The target was a DUF1795 domain-containing protein from Acetobacteraceae, possibly a single domain of it.

Target sequence: MTSVANDDSSSTFLFNEGSLPADVPGTWEDQTLNVLRIRGDEEKAASLVISRDILPVGVSIPDYLESELTRLKDNLPDFELKARLPVDWADGSGEALLTRWTSEEGSMDQITTCRSAGDRRILIFTATHATPMPSGTYRTLMSIISGFRPRSPARTTN

Starting minibinder sequence: MRRYDLLNVTFIFRSDDGRTRVDVYRREKDEEELVYVLDIIGDASEDEMLILAYSLAPVVLRR

All structures and binding effects described here came from computation, and none was measured.

Round 1 changed the binder from E to D at position 48 and from R to Q at position 62. Predicted affinity fell. Both sites lay in the binder's helix, where E48 had formed salt bridges with the target's R37 and R39, and R62 had paired with target E68 and hydrogen-bonded to S51. The variant could not be placed reliably on the target. Shortening the acid or neutralizing the base could each have cost a salt bridge, and the starting design remained the baseline.

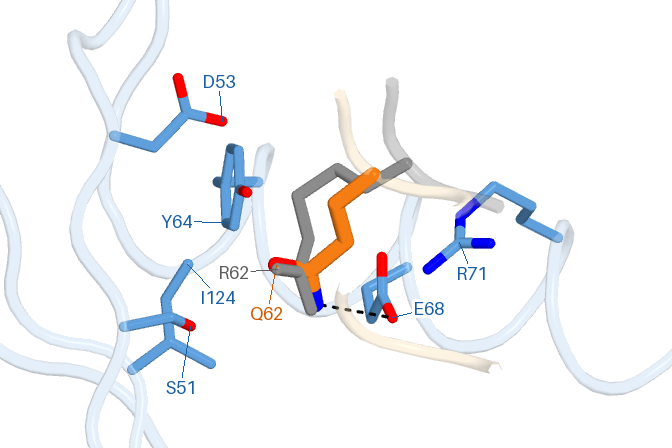
R to Q at binder position 62 near target S51, E68, R71 and I124, with the old side chain gray, the new one orange and target residues blue. Here and below, any dashes link polar atoms that lie close in one sampled model; only those that persist from model to model count as bonds in the text.

Round 2 substituted V to I at position 59 and L to N at position 61, both in the helix. Predicted affinity held about level. The larger I59 reached target V49 as well as S51, and N61 hydrogen-bonded to target R71, which leucine had only grazed. However, binder R62 lost its hydrogen bond to target S51. Gains and losses may have cancelled, and neither substitution was kept.

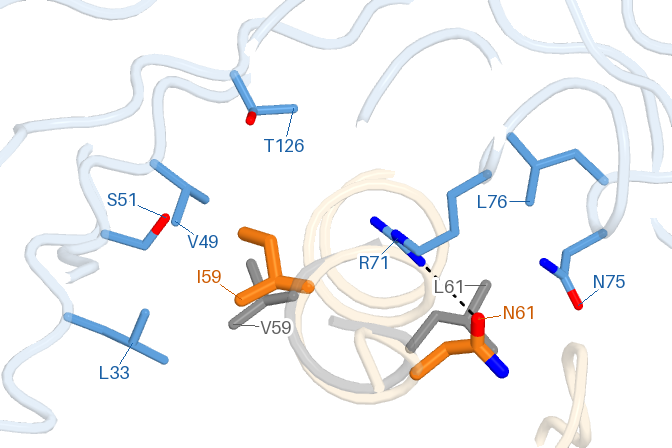
V to I at position 59 and L to N at position 61, with target V49, S51 and R71.

In round 3, L to Q at position 7 left the modelled interface about as good as before. This loop leucine had rested against target N75, L76 and P77. Glutamine still touched P77 and hydrogen-bonded to the backbone of N75, suggesting that the site accepted either kind of contact. The baseline retained leucine.

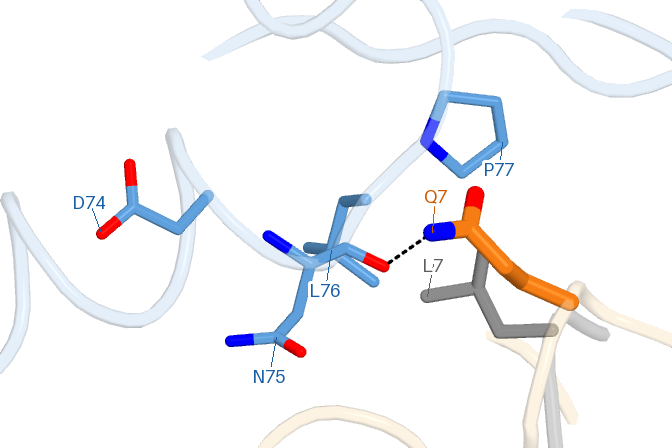
L to Q at position 7, beside target N75, L76 and P77.

Round 4 combined T to V at position 10 with I to V at position 51, and the modelled interface improved. Position 10, in a strand, had no lasting target contact with either residue. In the helix, V51 preserved isoleucine's contacts with target A45, S47, M108 and T128, adding A46, H129 and a hydrogen bond from its backbone to S47. A smaller side chain may have let the helix settle closer, though the substitutions were never tested apart. Both entered the baseline.

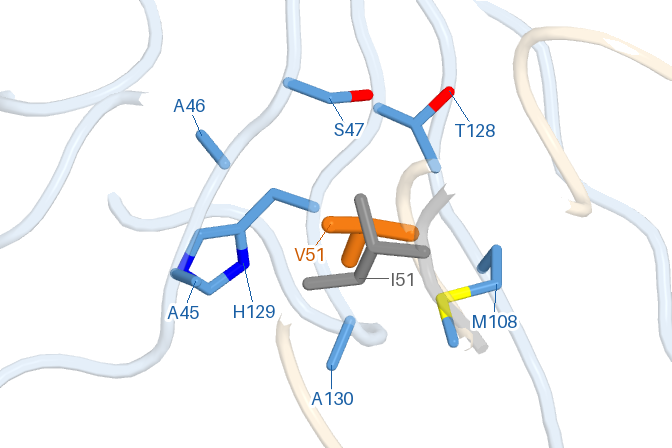
I to V at position 51, among target A45, A46, S47, M108, T128 and H129.

Round 5 introduced A to Q at position 44 and L to E at position 52. The result was a far poorer predicted binder. A44, in a loop, had only brushed target R37, while L52, in the helix, had lain against target V35. No dependable bound structure emerged. Putting a charge against a nonpolar surface was a plausible cause, but the glutamine may have contributed. Both were discarded.

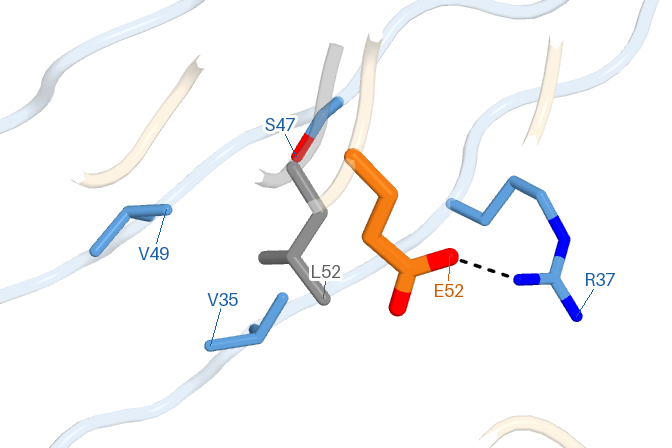
L to E at position 52, near target V35, R37, S47 and V49.

With Y to F at position 36 and V to Q at position 51, round 6 saw predicted affinity fall steeply. Y36, in a strand, had touched target L33, and V51 had nestled among target A45, M108 and T128. The variant's placement was uncertain. Phenylalanine preserved the ring, so the longer, polar glutamine in a snug site seemed the likelier culprit. The baseline stood.

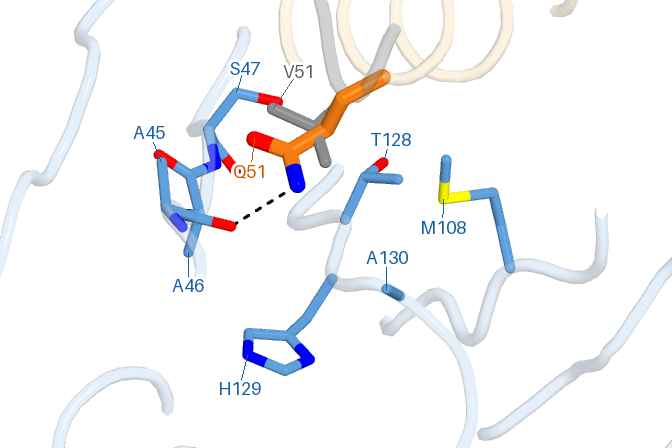
V to Q at position 51, with target A45, S47, M108 and T128.

Round 7 tried D to W at position 43 and Y to K at position 54, giving a design expected to be a weaker binder. The backbone of loop residue D43 had hydrogen-bonded to target R37 and R39. Y54, in the helix, had fitted against target W101 and M108 and made hydrogen bonds with S103, G106 and Q110. With no trustworthy model of the complex, either a disturbed loop or the missing ring could have been responsible. Neither substitution was retained.

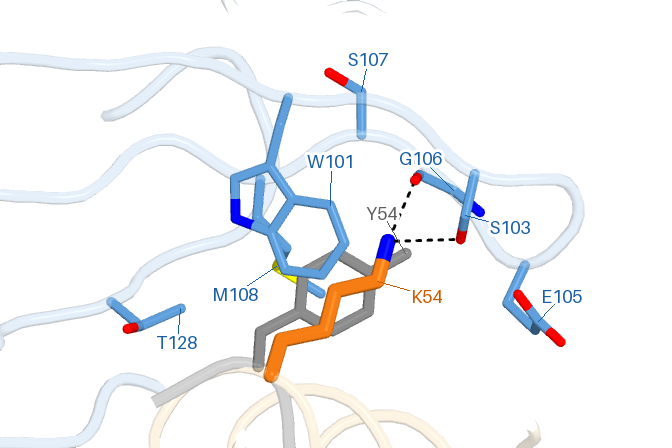
Y to K at position 54, near target W101, S103, G106 and M108.

Round 8 made one substitution, I to L at position 40, and predicted affinity rose. Isoleucine had leaned on target R37 from a binder strand, whereas leucine only skimmed V35 and R37. These contacts did not explain the gain. L40 joined the baseline.

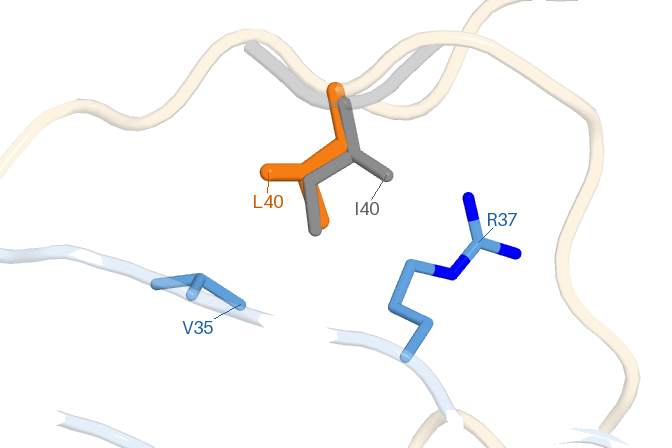
I to L at position 40, opposite target V35 and R37.

Round 9, D to E at position 47, made little difference to predicted affinity. This helix aspartate had hydrogen-bonded to the backbone of target A45. The longer glutamate lay against K44 and A45 instead, and binder V51 lost touch with target H129. The exchange appeared roughly even, and aspartate stayed.

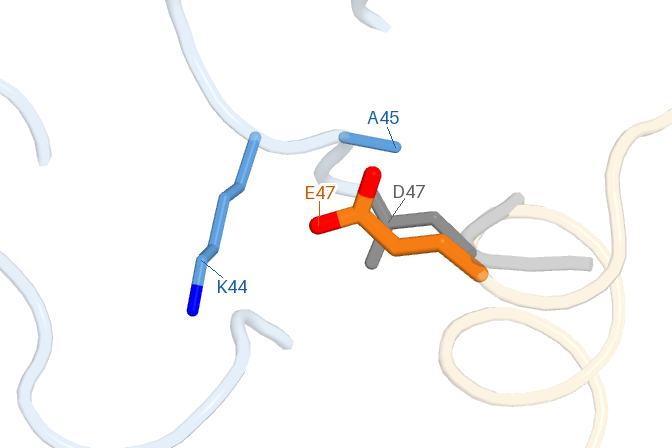
D to E at position 47, beside target K44 and A45.

Round 10 paired L to S at position 52 with Y to L at position 54. This design was expected to be a much weaker binder. Serine offered little to cover target V35, and leucine lacked the ring that had met target W101 and the hydroxyl available for hydrogen bonding. These were inferred losses, since the binding arrangement could not be established. The pair was dropped.

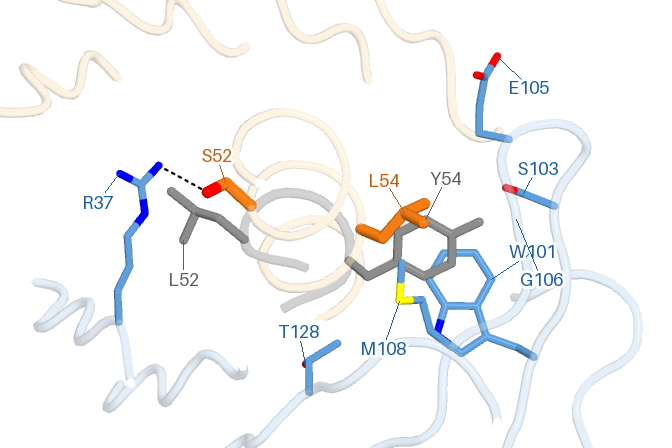
L to S at position 52 and Y to L at position 54, with target R37, W101, S103 and M108.

After L to Q at position 61 in round 11, the modelled interface deteriorated. In the current baseline, leucine touched target N75 and L76. Glutamine hydrogen-bonded to R71 and N75 but left L76, and neighboring binder R62 lost target S51 and I124. The new hydrogen bonds apparently did not repay those losses, so leucine remained.

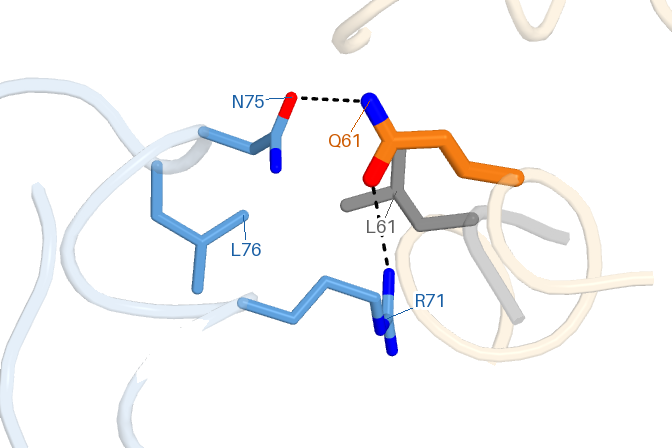
L to Q at position 61, facing target R71, N75 and L76.

Round 12 substituted V to S at position 59 and produced a poorer predicted binder. Valine had sat against target S51, but serine scarcely reached it or L33, and binder P58 lost contact with target L72. Given that isoleucine had been tolerated in round 2, the site probably needed some nonpolar bulk. Valine was kept.

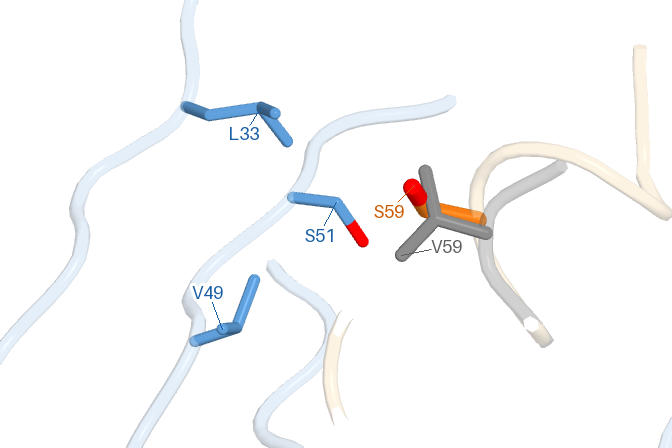
V to S at position 59, near target L33, V49 and S51.

Round 13 tested Y to L at position 54 alone. Predicted affinity fell sharply. Tyrosine had engaged target W101, M108, S103, G106 and Q110, and without it no convincing complex was found. This substitution was therefore sufficient for a decline like that of round 10. Hydrophobicity alone seemed unable to replace a ring bearing a hydroxyl, and Y54 stayed.

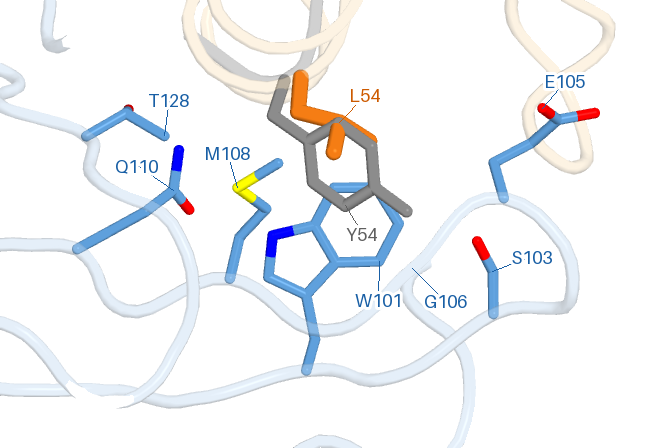
Y to L at position 54, among target W101, S103, G106, M108 and Q110.

In round 14, L to M at position 38 gave an equally good predicted binder, or nearly so. From this strand position, leucine made glancing contact with target V35, and methionine did so with both L33 and V35. Neither appeared to contribute much directly. The baseline was unchanged.

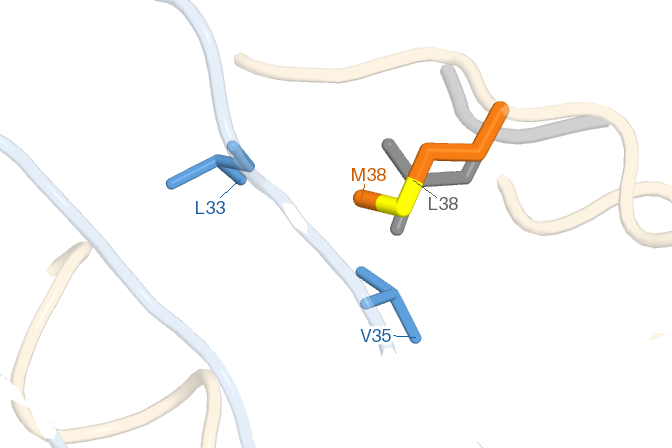
L to M at position 38, opposite target L33 and V35.

Round 15 took L to E at position 61, and predicted affinity fell. Glutamate formed a salt bridge with target R71 but gave up leucine's contacts with N75 and L76. Binder R62 again lost its hydrogen bond to target S51, and binder A57 parted from target W101. As with glutamine, a new polar contact apparently failed to compensate, and the substitution was rejected.

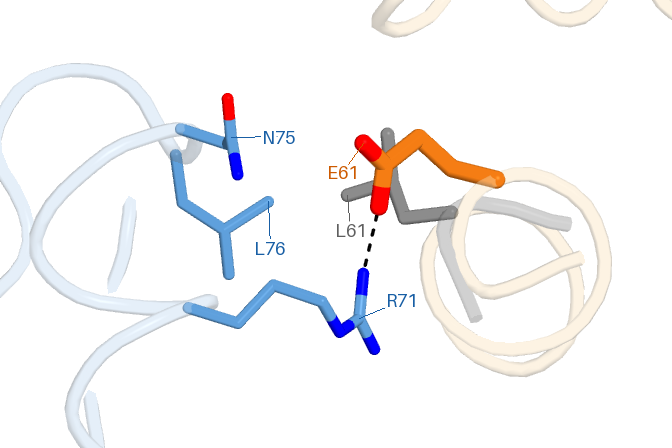
L to E at position 61, with target R71, N75 and L76.

Round 16 brought Y to I at position 4 and A to S at position 44. The modelled interface improved. I4, in the first strand, touched target E105 as tyrosine had, and binder R2 gained a salt bridge to it, although binder E46 also came near that like charge. In the loop, S44 hydrogen-bonded to target R37, which alanine had hardly reached. Either new polar interaction could have helped, and both substitutions were carried forward.

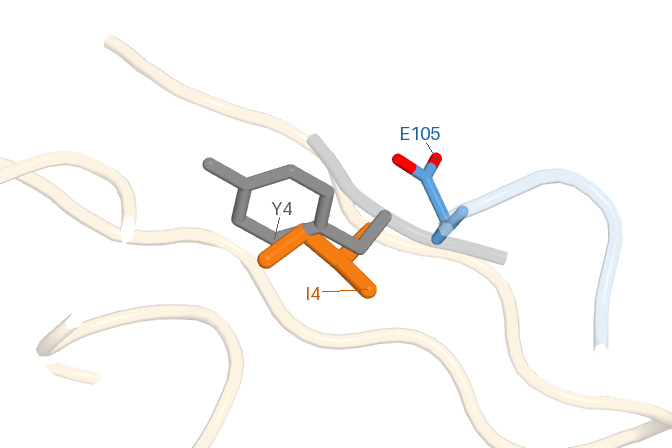
Y to I at position 4, beside target E105.

Round 17 changed A to I at position 57, yielding a design expected to be a stronger binder. Both residues contacted target W101 from the helix, but isoleucine presumably covered more of its broad aromatic face. Binder V59 also gained target L33, and binder L61 gained R71 and N75, while binder L7 and L50 lost target L76 and M108, respectively. I57 became part of the baseline.

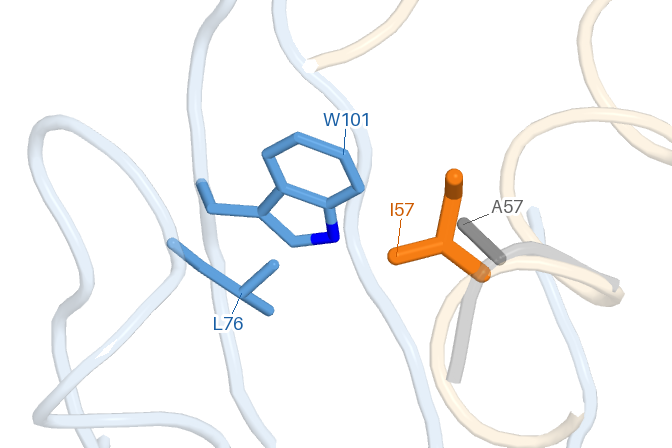
A to I at position 57, near target L76 and W101.

Round 18 combined S to V at position 44 with L to W at position 56. The modelled interface deteriorated. V44 could not reproduce serine's hydrogen bond to target R37, and the bulky W56, in the helix, met target L33 instead of V49. Binder D43 also lost its bond to target R39, and binder L52 left target V35. Either substitution might have been at fault, and neither was adopted.

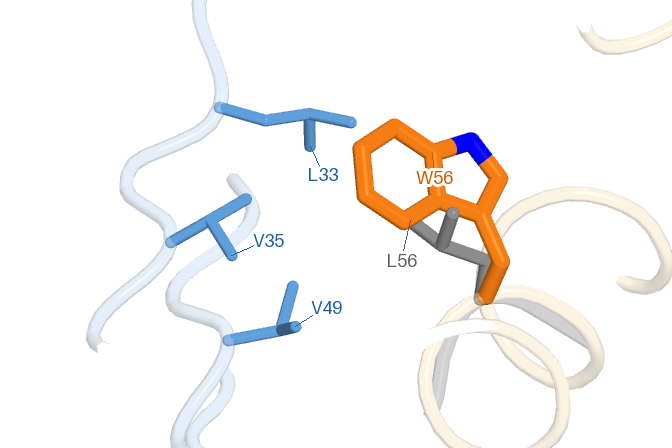
L to W at position 56, with target L33, V35 and V49.

With L to I at position 6 in round 19, predicted affinity was essentially unchanged. This strand residue switched from target E105 to W101, while binder V59 lost target L33. The shift seemingly brought no net benefit, and leucine was retained.

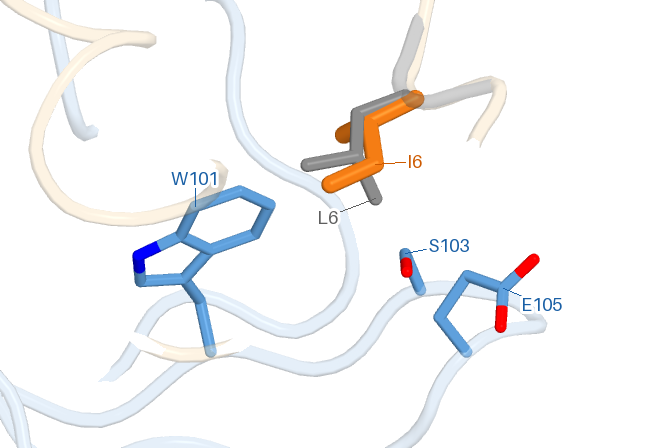
L to I at position 6, near target W101, S103 and E105.

The best design was the baseline from round 17, a far better predicted binder than the start, with a confidently modelled interface. It carried Y to I at position 4, T to V at position 10, I to L at position 40, A to S at position 44, I to V at position 51 and A to I at position 57.

Final sequence: MRRIDLLNVVFIFRSDDGRTRVDVYRREKDEEELVYVLDLIGDSSEDEMLVLAYSLIPVVLRR

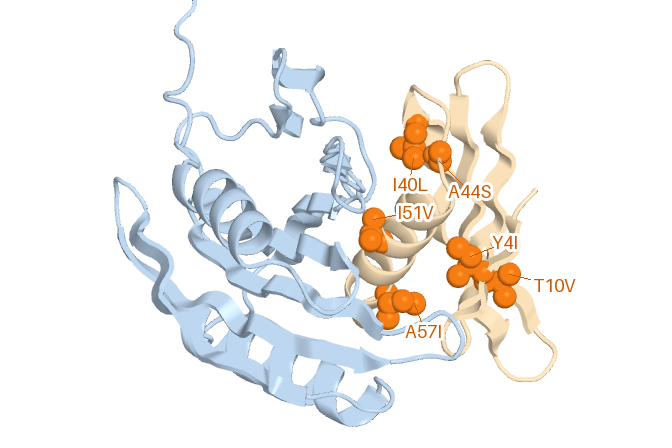
The final complex, with the target pale blue, the binder pale orange and side chains differing from the start as orange spheres.

The predictions favored a binder whose helix carried most of the interface. The clearest preferences were tyrosine at position 54, against target W101 and M108, isoleucine over alanine at 57, and nonpolar bulk at 59 and 61. Leucine at 40 was also favored, for reasons that stayed unclear. Paired substitutions gave more tentative support to a compact valine at 51, leucines at 52 and 56 over target V35 and V49, and serine at 44 beside target R37. They also supported keeping binder E48 opposite target R37 and R39, and binder R62 opposite target E68. Binder S55, never varied, supplied hydrogen bonds to target S47 and T128.

Positions 6, 7, 38 and 47 tolerated the alternatives tried. The predictions argued against replacing Y54, shrinking position 59 to serine, or trading L61 for glutamine or glutamate to gain a polar contact. Less certainly, they disfavored polar side chains at 51 and 52 and tryptophan at 56.